Side-chain substitutions in a nanobody designed against Corynebacterium deoxyribose-phosphate aldolase

The site on this aldolase posed a mixed chemical problem: a binder had to cover aromatic and aliphatic side chains while accommodating the many carboxylates around them, mostly on loops. All structures and binding effects were computed, not measured.

Target sequence: MEEVRSQSAGQHRVLVSPHHVLAAEGAEHVIAVAGYPTGRHHSLVKAAEARLAVQSGAAEVWVAVDALLGDATSLLSELVTLREACPLPVRLGLILPEYPALPVVEYVRAAEQAGYQCLIETGSVVSDDEAPDTQLSIESL

Starting nanobody: EVQLVESGGGLVQTGDSLRLSCAASGSGVIIGDMAWFRQAPGKQRELVARVARDGSTSYADFAKVRFTISRDTAKQTVYLQMSSLRPEDTAVYYCAVKVRLNAYWGQGTQVTVSS

Computed backbone of the complex, before any changes:
Amino acid sequence: MEEVRSQSAGQHRVLVSPHHVLAAEGAEHVIAVAGYPTGRHHSLVKAAEARLAVQSGAAEVWVAVDALLGDATSLLSELVTLREACPLPVRLGLILPEYPALPVVEYVRAAEQAGYQCLIETGSVVSDDEAPDTQLSIESL
Amino acid sequence: EVQLVESGGGLVQTGDSLRLSCAASGSGVIIGDMAWFRQAPGKQRELVARVARDGSTSYADFAKVRFTISRDTAKQTVYLQMSSLRPEDTAVYYCAVKVRLNAYWGQGTQVTVSS
């Protein structure tokens, strides 16, 4: 599992698979992934994975979704399922598929409606002039 | 809006080379990543290669040795040089570009590799 470290605000952040959350002992902020990398797992499997990661100490979960999903209602339903499995104050991020079937505005809208905190870009580093119009922070994986 | 025009596909023999081109146009748009995907009959569309604005590239495992992606930023055109073509490379090849992270797709160009 890749380790992510943030230099901002002195926060030491670690990105781990849900199975490895306990191995990240000593990090100030543990982020687990759910459904990563493919996003092609059943929503309830992703929800269980996320809840277990949070129970093991993850403060944030980044959720992967199926790039081929072409239904915004189904997208929102899945994101809500994950939000319900991981209630606040747990932070949630939506991992944007690199070349999604739905327009990015639909991902932004769904993440905002489901109470997510950030969007995660997995491709090239996104400059400000390439970013979607949103109040959500944009992170890189 | 962004429009994509692919060209360069066709029928070739095993071992041949082809160069695919895709020109992207649109008033006032900033084009981020450009990419090639392919879809064989009955299979899911799969990434072949992508190239970022800064020129960095990424390839699917099957493409790493035989295919080369490049872009001409002035023309906003992405190319896929395909060498040592095999029958399993037969597919519709799609150009894709990102504008404000939204994916835009070309109509596709057929590549057929006969034995």
């Amino acid at each position: 599992m890749e380790e992510v470290r943030s230099q901002s605000a002195g926060q030491h952040r670690v990105l781990v698979s849900p199975h490895h959350v306990l191995a990240a002992e000593g990090a100030e902020h543990v982020i687990a992934v759910a459904g990563y990398p493919t996003g092609r797992h059943h929503s309830l499997v992703k929800a269980a994975e996320a809840r277990l990661a949070v129970q093991s100490g993850a403060a944030e979960v980044w959720v992967a979704v199926d790039a081929l999903l072409g239904d915004a209602t189904s997208l929102l339903s899945e994101l809500v399922t994950l939000r319900e499995a991981c209630p606040l104050p747990v932070r949630l991020g939506l991992i944007l598929p690199e070349y999604p079937a739905l327009p990015v505005v639909e991902y932004v809208r769904a993440a905002e409606q489901a109470g997510y905190q950030c969007l995660i870009e997995t491709g090239s580093v996104v400059s400000d002039d390439e970013a979607p119009d949103t109040q959500l922070s944009i992170e890189s994986l | 809006e962004v429009q994509l025009v692919e060209s360069g596909g066709g029928l070739v023999q095993t071992g041949d080379s082809l160069r695919l081109s895709c020109a992207a146009s649109g008033s006032g748009v900033i084009i981020g990543d450009m990419a090639w995907f392919r879809q064989a009959p009955g299979k899911q569309r799969e990434l072949v290669a992508r190239v970022a604005r800064d020129g960095s590239t990424s390839y699917a495992d099957f493409a790493k040795v035989r295919f080369t992606i490049s872009r001409d930023t002035a023309k906003q055109t992405v190319y896929l040089q395909m060498s040592s073509l095999r029958p399993e490379d037969t597919a519709v090849y799609y150009c894709a570009v990102k504008v404000r992270l939204n994916a835009y797709w070309g109509q596709g160009t057929q590549v057929t590799v006969s034995s």

Residues were numbered sequentially along each chain, without an antibody numbering scheme. Initially, the nanobody's Ala35, Phe37, Ala96, Lys98, Ala103 and Trp105 surrounded target Tyr99, while Arg50 and Arg53 in CDR2 paired with target carboxylates. Each candidate was made from, and compared with, the best design so far, termed the parent.

The first candidate combined K98R and N102W in CDR3. Lys98 had lain against target Glu98 and Tyr99, hydrogen-bonding to the Glu98 backbone, while Asn102 had touched target Pro103 and Val104 and bonded to the Val104 backbone. Given these substitutions, the variant was expected to fall short of the parent in binding. No reliable pose emerged, and neither change could be singled out.

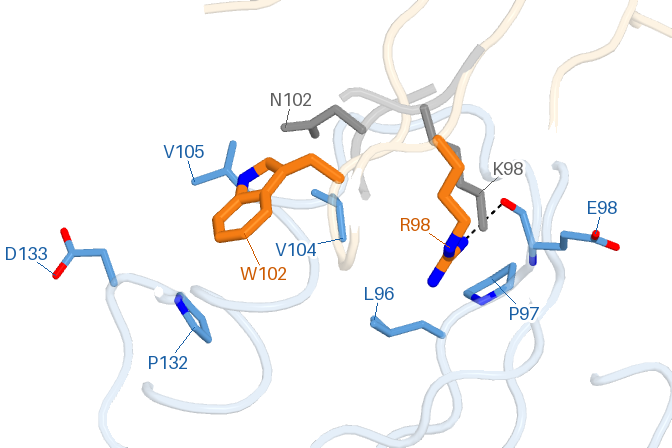
K98R and N102W near target Glu98 and Val104, with old side chains gray, new ones orange and target residues blue. These views use one predicted model apiece and draw its polar contacts as dashes; the discussion ignores those that don't recur across predictions.

V29R altered a CDR1 valine that had no persistent target contact. Affinity was predicted to decrease. The complex could not be modelled with confidence, and the contacts offered no explanation.

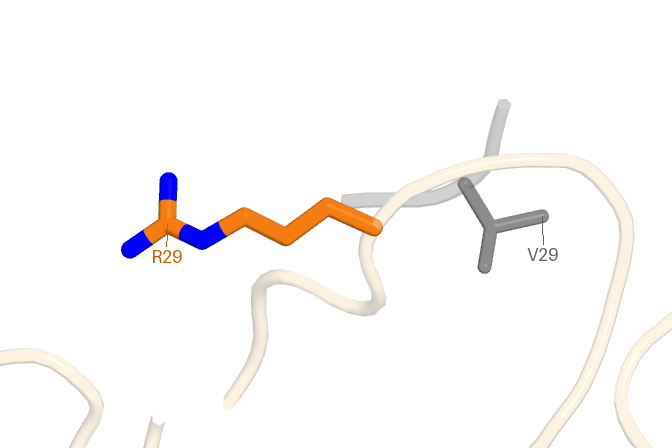
V29R overlaid on the parent's pose, with no target residue close enough to draw.

G32N, D33N, A52S and N102R came next. Gly32 and Ala52 had grazed target Glu130 and Ser124, respectively; Asp33 had hydrogen-bonded to Ser124 near target Glu98; and Asn102 had bonded to the Val104 backbone. The computed call was weaker binding. The pose was uncertain and the individual effects inseparable.

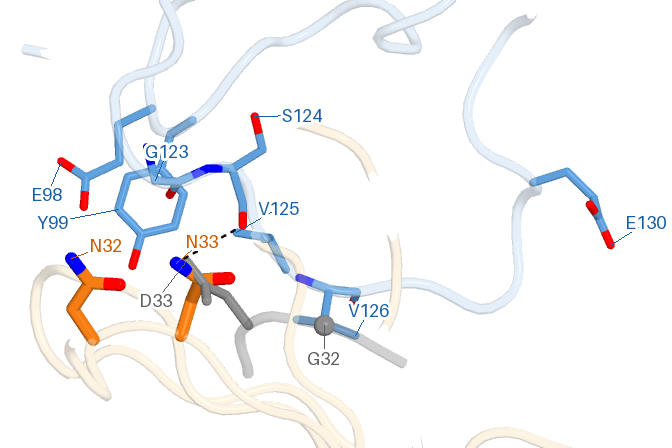
D33N and G32N near target Glu98, Ser124 and Glu130.

G32Q and N102R replaced the glycine beside target Glu130 and the asparagine against Val104. In terms of predicted binding, this was a step backward. No dependable pose was found; losing either glycine's flexibility or asparagine's compact amide might have contributed.

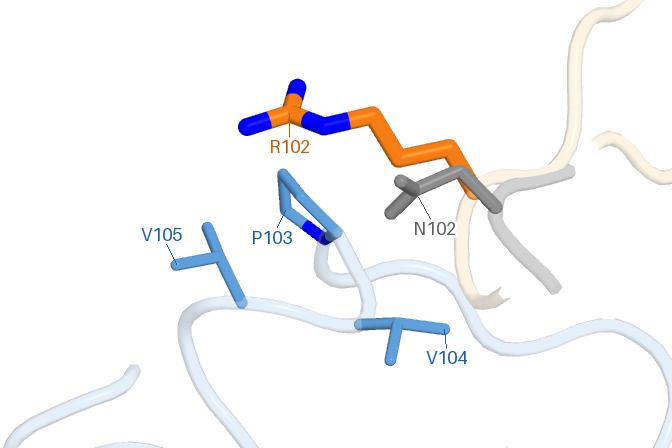
N102R overlaid on the parent's pose beside target Pro103 and Val104.

D33N was then paired with R100T, at a CDR3 arginine that had brushed target Asp129 and Glu130. According to the prediction, the pair made the binder worse at holding the target. Its placement was unresolved, although removing a positive charge beside an acidic loop was a plausible cost.

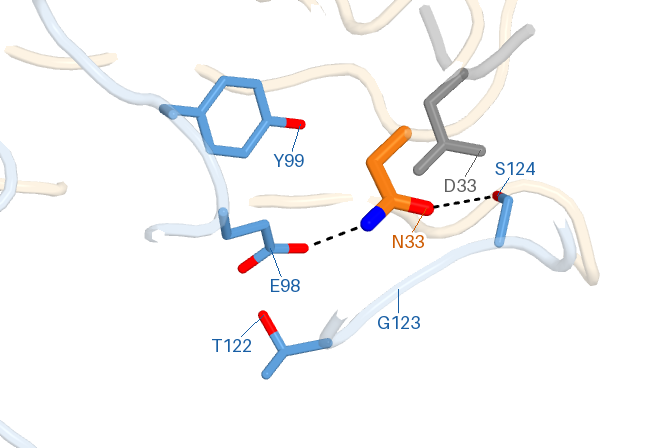
D33N near target Glu98 and Ser124.

R53Y, R100M, N102M and A103W formed another candidate. Arg53 had hydrogen-bonded to target Ser127 and formed salt bridges with Asp129 and Glu130, near Arg100; Asn102 had rested on Val104, and Ala103 on Tyr99. With these changes, the binder was predicted to bind less avidly. No trustworthy pose resulted, perhaps because greasier side chains could not replace the polar pairings.

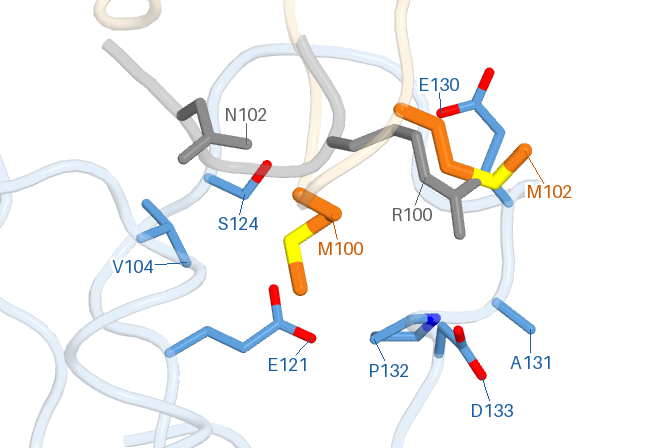
R100M and N102M near target Val104, Glu130 and Pro132.

I30L and D33I changed CDR1 residues that had contacted target Asp129 and Ser124, respectively. The variant was expected to bind less well than the parent. Its pose was indeterminate, but an isoleucine side chain could not have kept the hydrogen bond to Ser124.

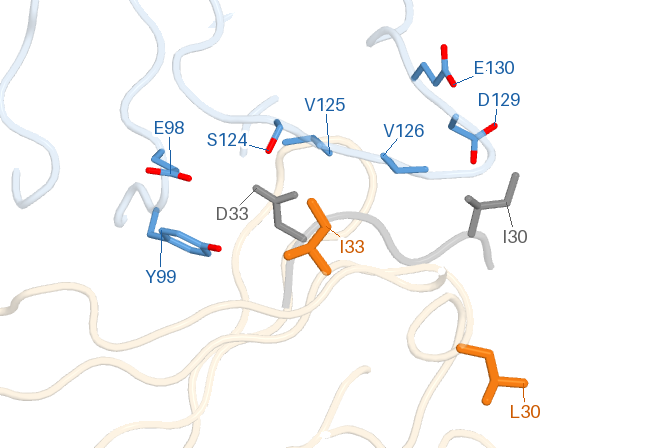
D33I and I30L near target Ser124 and Asp129.

A35L enlarged an alanine against target Tyr99, and N102T shortened the residue bonded to the Val104 backbone. Predicted affinity fell. The binder could not be placed reliably, so crowding of the tyrosine remained only a conjecture.

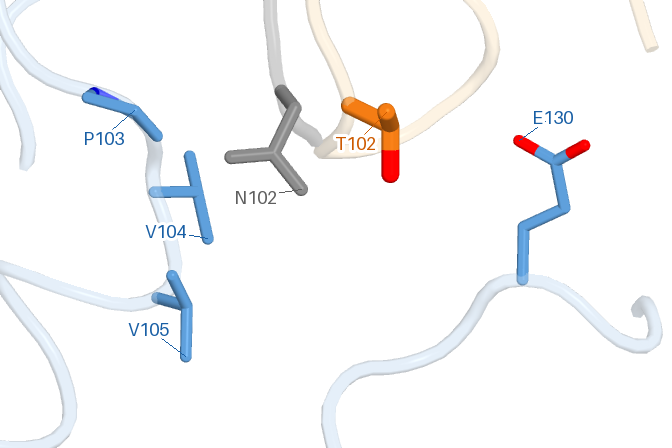
N102T beside target Pro103 and Val104.

D33M and N102W replaced the hydrogen-bonding partners of target Ser124 and Val104. The computed call was that binding went down. No credible pose was obtained, possibly because large hydrophobic groups suited these polar contacts poorly.

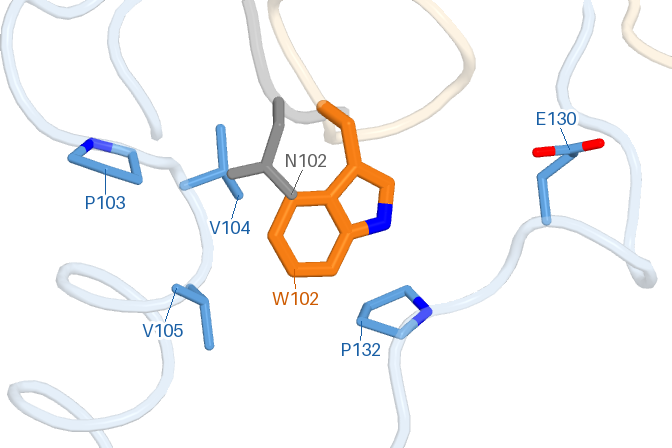
N102W near target Pro103, Val104 and Pro132.

D33N was also tested alone, on the aspartate that bonded to target Ser124 close to Glu98. In terms of predicted binding, it was an improvement, and it became the parent. Asn33 kept the hydrogen bond while shedding the negative charge, which probably relieved repulsion from Glu98. The earlier losses involving D33N therefore seemed to stem from its companions, including R100T.

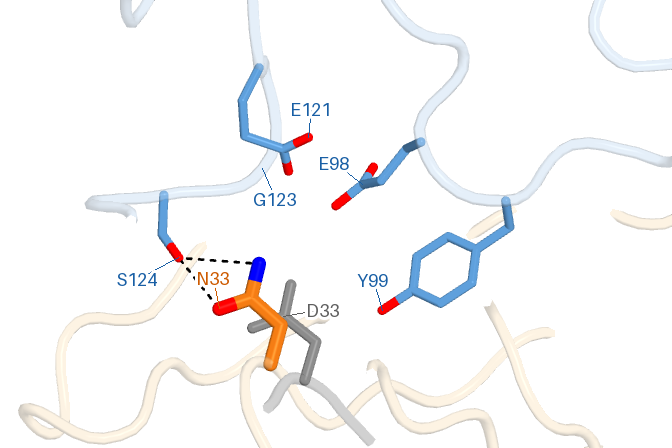
D33N near target Glu98, Glu121 and Ser124.

N33K and R100I removed side chains that now hydrogen-bonded to target Ser124 and the Ala131 backbone, respectively. According to the prediction, the binder became far worse at holding the target. No firm pose remained; adding a positive charge at position 33 apparently did not offset what was given up.

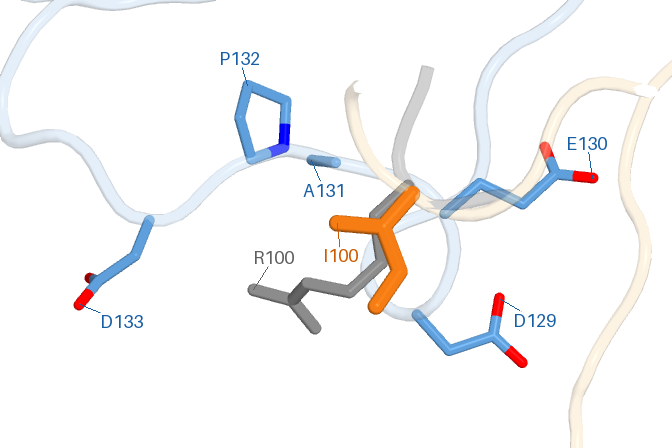
R100I overlaid on the parent's pose near target Asp129, Glu130 and Ala131.

R53Y and N102L replaced the arginine engaging target Ser127, Asp129 and Glu130 and the asparagine bonded to the Val104 backbone. With this pair, the binder was expected to bind much less avidly. The pose was again uncertain. Leucine resembles asparagine in size but lacks its amide, and tyrosine cannot form salt bridges, so either could have mattered.

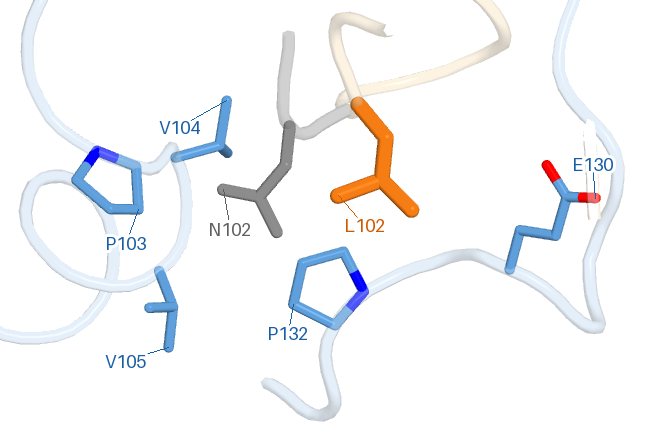
N102L beside target Pro103 and Val104.

I30W and M34F altered CDR1 where Ile30 had rested on target Asp129 and Met34 had skimmed Tyr99. Given these substitutions, the variant was expected to fall far short of the parent. No reliable complex was modelled; the bulky rings may have distorted the loop.

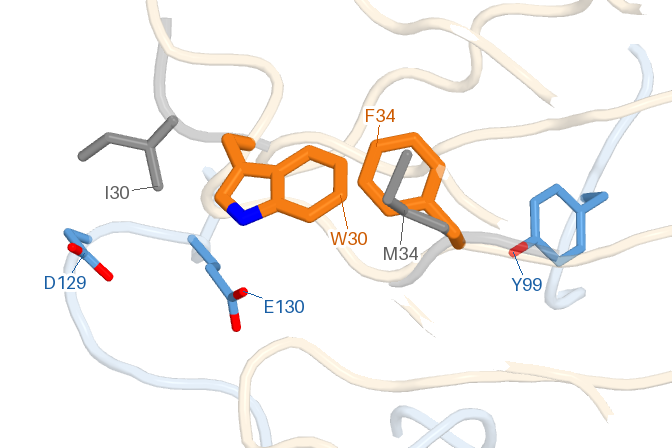
I30W and M34F overlaid on the parent's pose near target Tyr99 and Asp129.

G32Y, K98R, R100N and L101R were introduced together. Gly32 had grazed target Glu130, and Lys98 had contacted Glu98 and Tyr99 and paired with Glu121. Arg100 had bonded to the Ala131 backbone, while Leu101 had lain against Val104, Val126 and Pro132. Predicted affinity increased greatly, and this candidate became the parent.

The pose shifted. Arg98 formed salt bridges with target Glu121 and Asp129, and Arg101 reached Glu121 and the Glu130 backbone while still covering Val104 and Pro132. Asn100 touched the target only lightly, and Tyr32 had no stable contact. The backbones of binder Asn33 and Met34 gained hydrogen bonds to Tyr99, whereas the contacts of Ile30 with Asp129, Asn33 with Ser124 and Arg53 with Ser127 disappeared. Arginine's long stem and charged tip plausibly suited this mixed surface, but no single substitution could be credited.

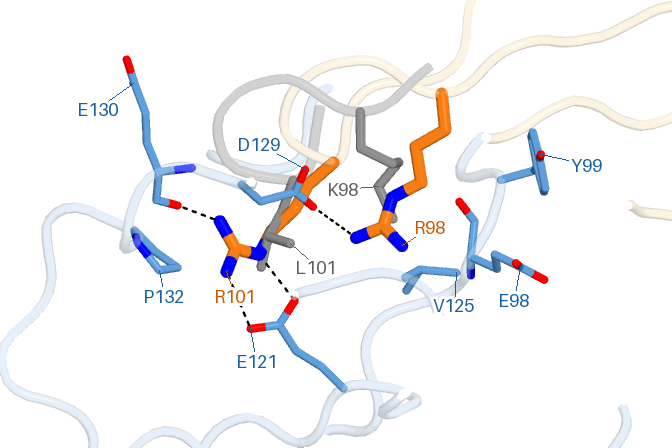
L101R and K98R near target Tyr99, Glu121, Asp129 and Pro132.

R98N then replaced the arginine paired with target Glu121 and Asp129. The computed call was essentially flat binding, and the parent was retained. Asn98 lost the salt bridges but kept the hydrogen bond to the Glu98 backbone and the contact with Tyr99, suggesting that charge was dispensable here.

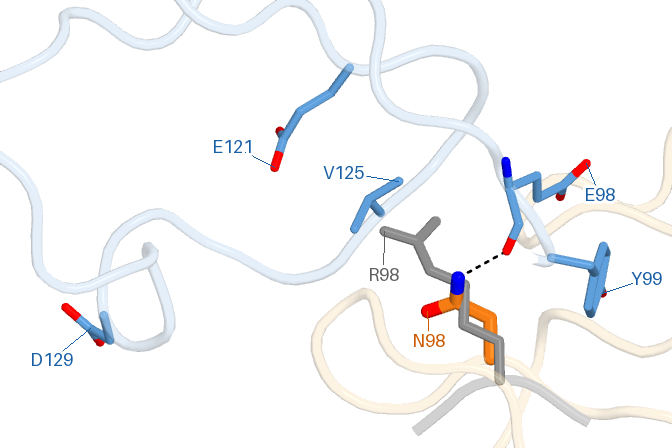
R98N near target Glu98, Tyr99, Glu121 and Asp129.

V29R was combined with R53S. Val29 had lacked a lasting contact, and Arg53 had by now formed a salt bridge with target Asp128. In terms of predicted binding, the pair was an improvement and became the parent. Arg29 lay against Asp128, bonded to its backbone and paired with Asp129, while Ser53 only brushed Ser124 and Val126. Binder Tyr32 settled on Val126, Asn33 bonded to the Ser124 backbone and Arg98 met Gly123, although Arg101 packed less against Glu121. Arg29 seemed to take over the acidic loop from Arg53. Since V29R alone had lowered predicted binding in the starting design, any benefit probably depended on the shifted pose or on R53S.

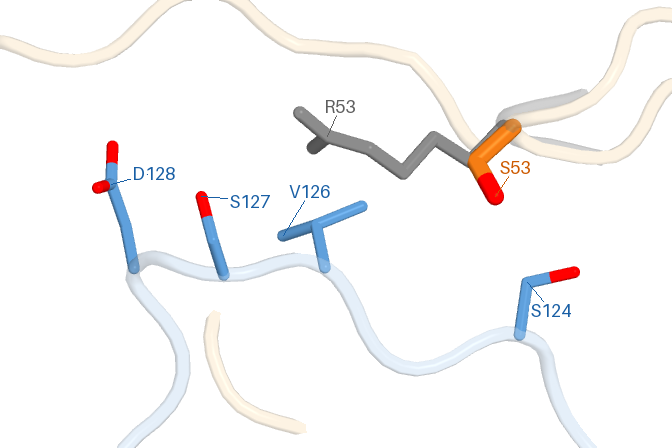
R53S near target Ser124, Val126 and Asp128.

R29K and N33M replaced the arginine on target Asp128 and Asp129 and the asparagine bonded to Tyr99 and Ser124. According to the prediction, the binder became much worse at holding the target. Lys29 made no sustained contact, and Met33 leaned on Tyr99 without the former hydrogen bonds. Binder Met34 also lost its bond to Tyr99, and Arg98 left Glu121 and Gly123 while packing against Glu98. Neither retained charge nor added hydrophobic contact appeared to compensate, although the substitutions were not separated.

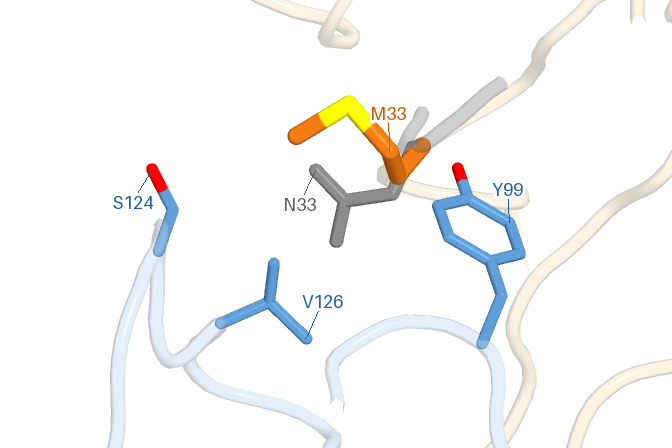
N33M near target Tyr99, Ser124 and Val126.

The best design overall carried V29R, G32Y, D33N, R53S, K98R, R100N and L101R. It had a confidently modelled interface and was predicted to bind far better than the starting nanobody.

Final sequence: EVQLVESGGGLVQTGDSLRLSCAASGSGRIIYNMAWFRQAPGKQRELVARVASDGSTSYADFAKVRFTISRDTAKQTVYLQMSSLRPEDTAVYYCAVRVNRNAYWGQGTQVTVSS

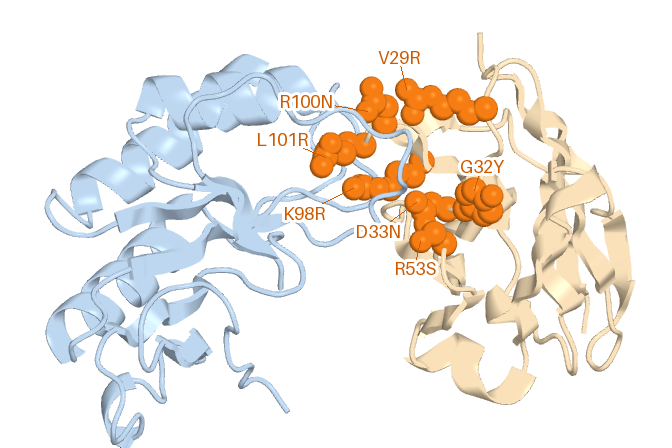
The final complex, with the target pale blue, the binder pale orange and side chains differing from the start as orange spheres.

The predictions favored enclosing target Tyr99 with small residues at binder positions 35, 96 and 103, aromatics at 37 and 105, and backbone hydrogen bonds from 33 and 34. Around this core, they favored arginines at 29, 50 and 101, facing target Asp129, Glu98 and Glu121, respectively. Position 33 was best served by a neutral amide, and position 98 accepted arginine or asparagine, both able to bond to the Glu98 backbone. Asparagines at 100 and 102 engaged the backbone of target Asp129 and Glu130, and of Val104, respectively. The predictions argued against a negative charge beside Glu98 and, less firmly because the substitutions came in combination, against hydrophobic residues at 33 or 100, lysine at 29, added bulk at 30, 34 or 35, and replacement of Asn102.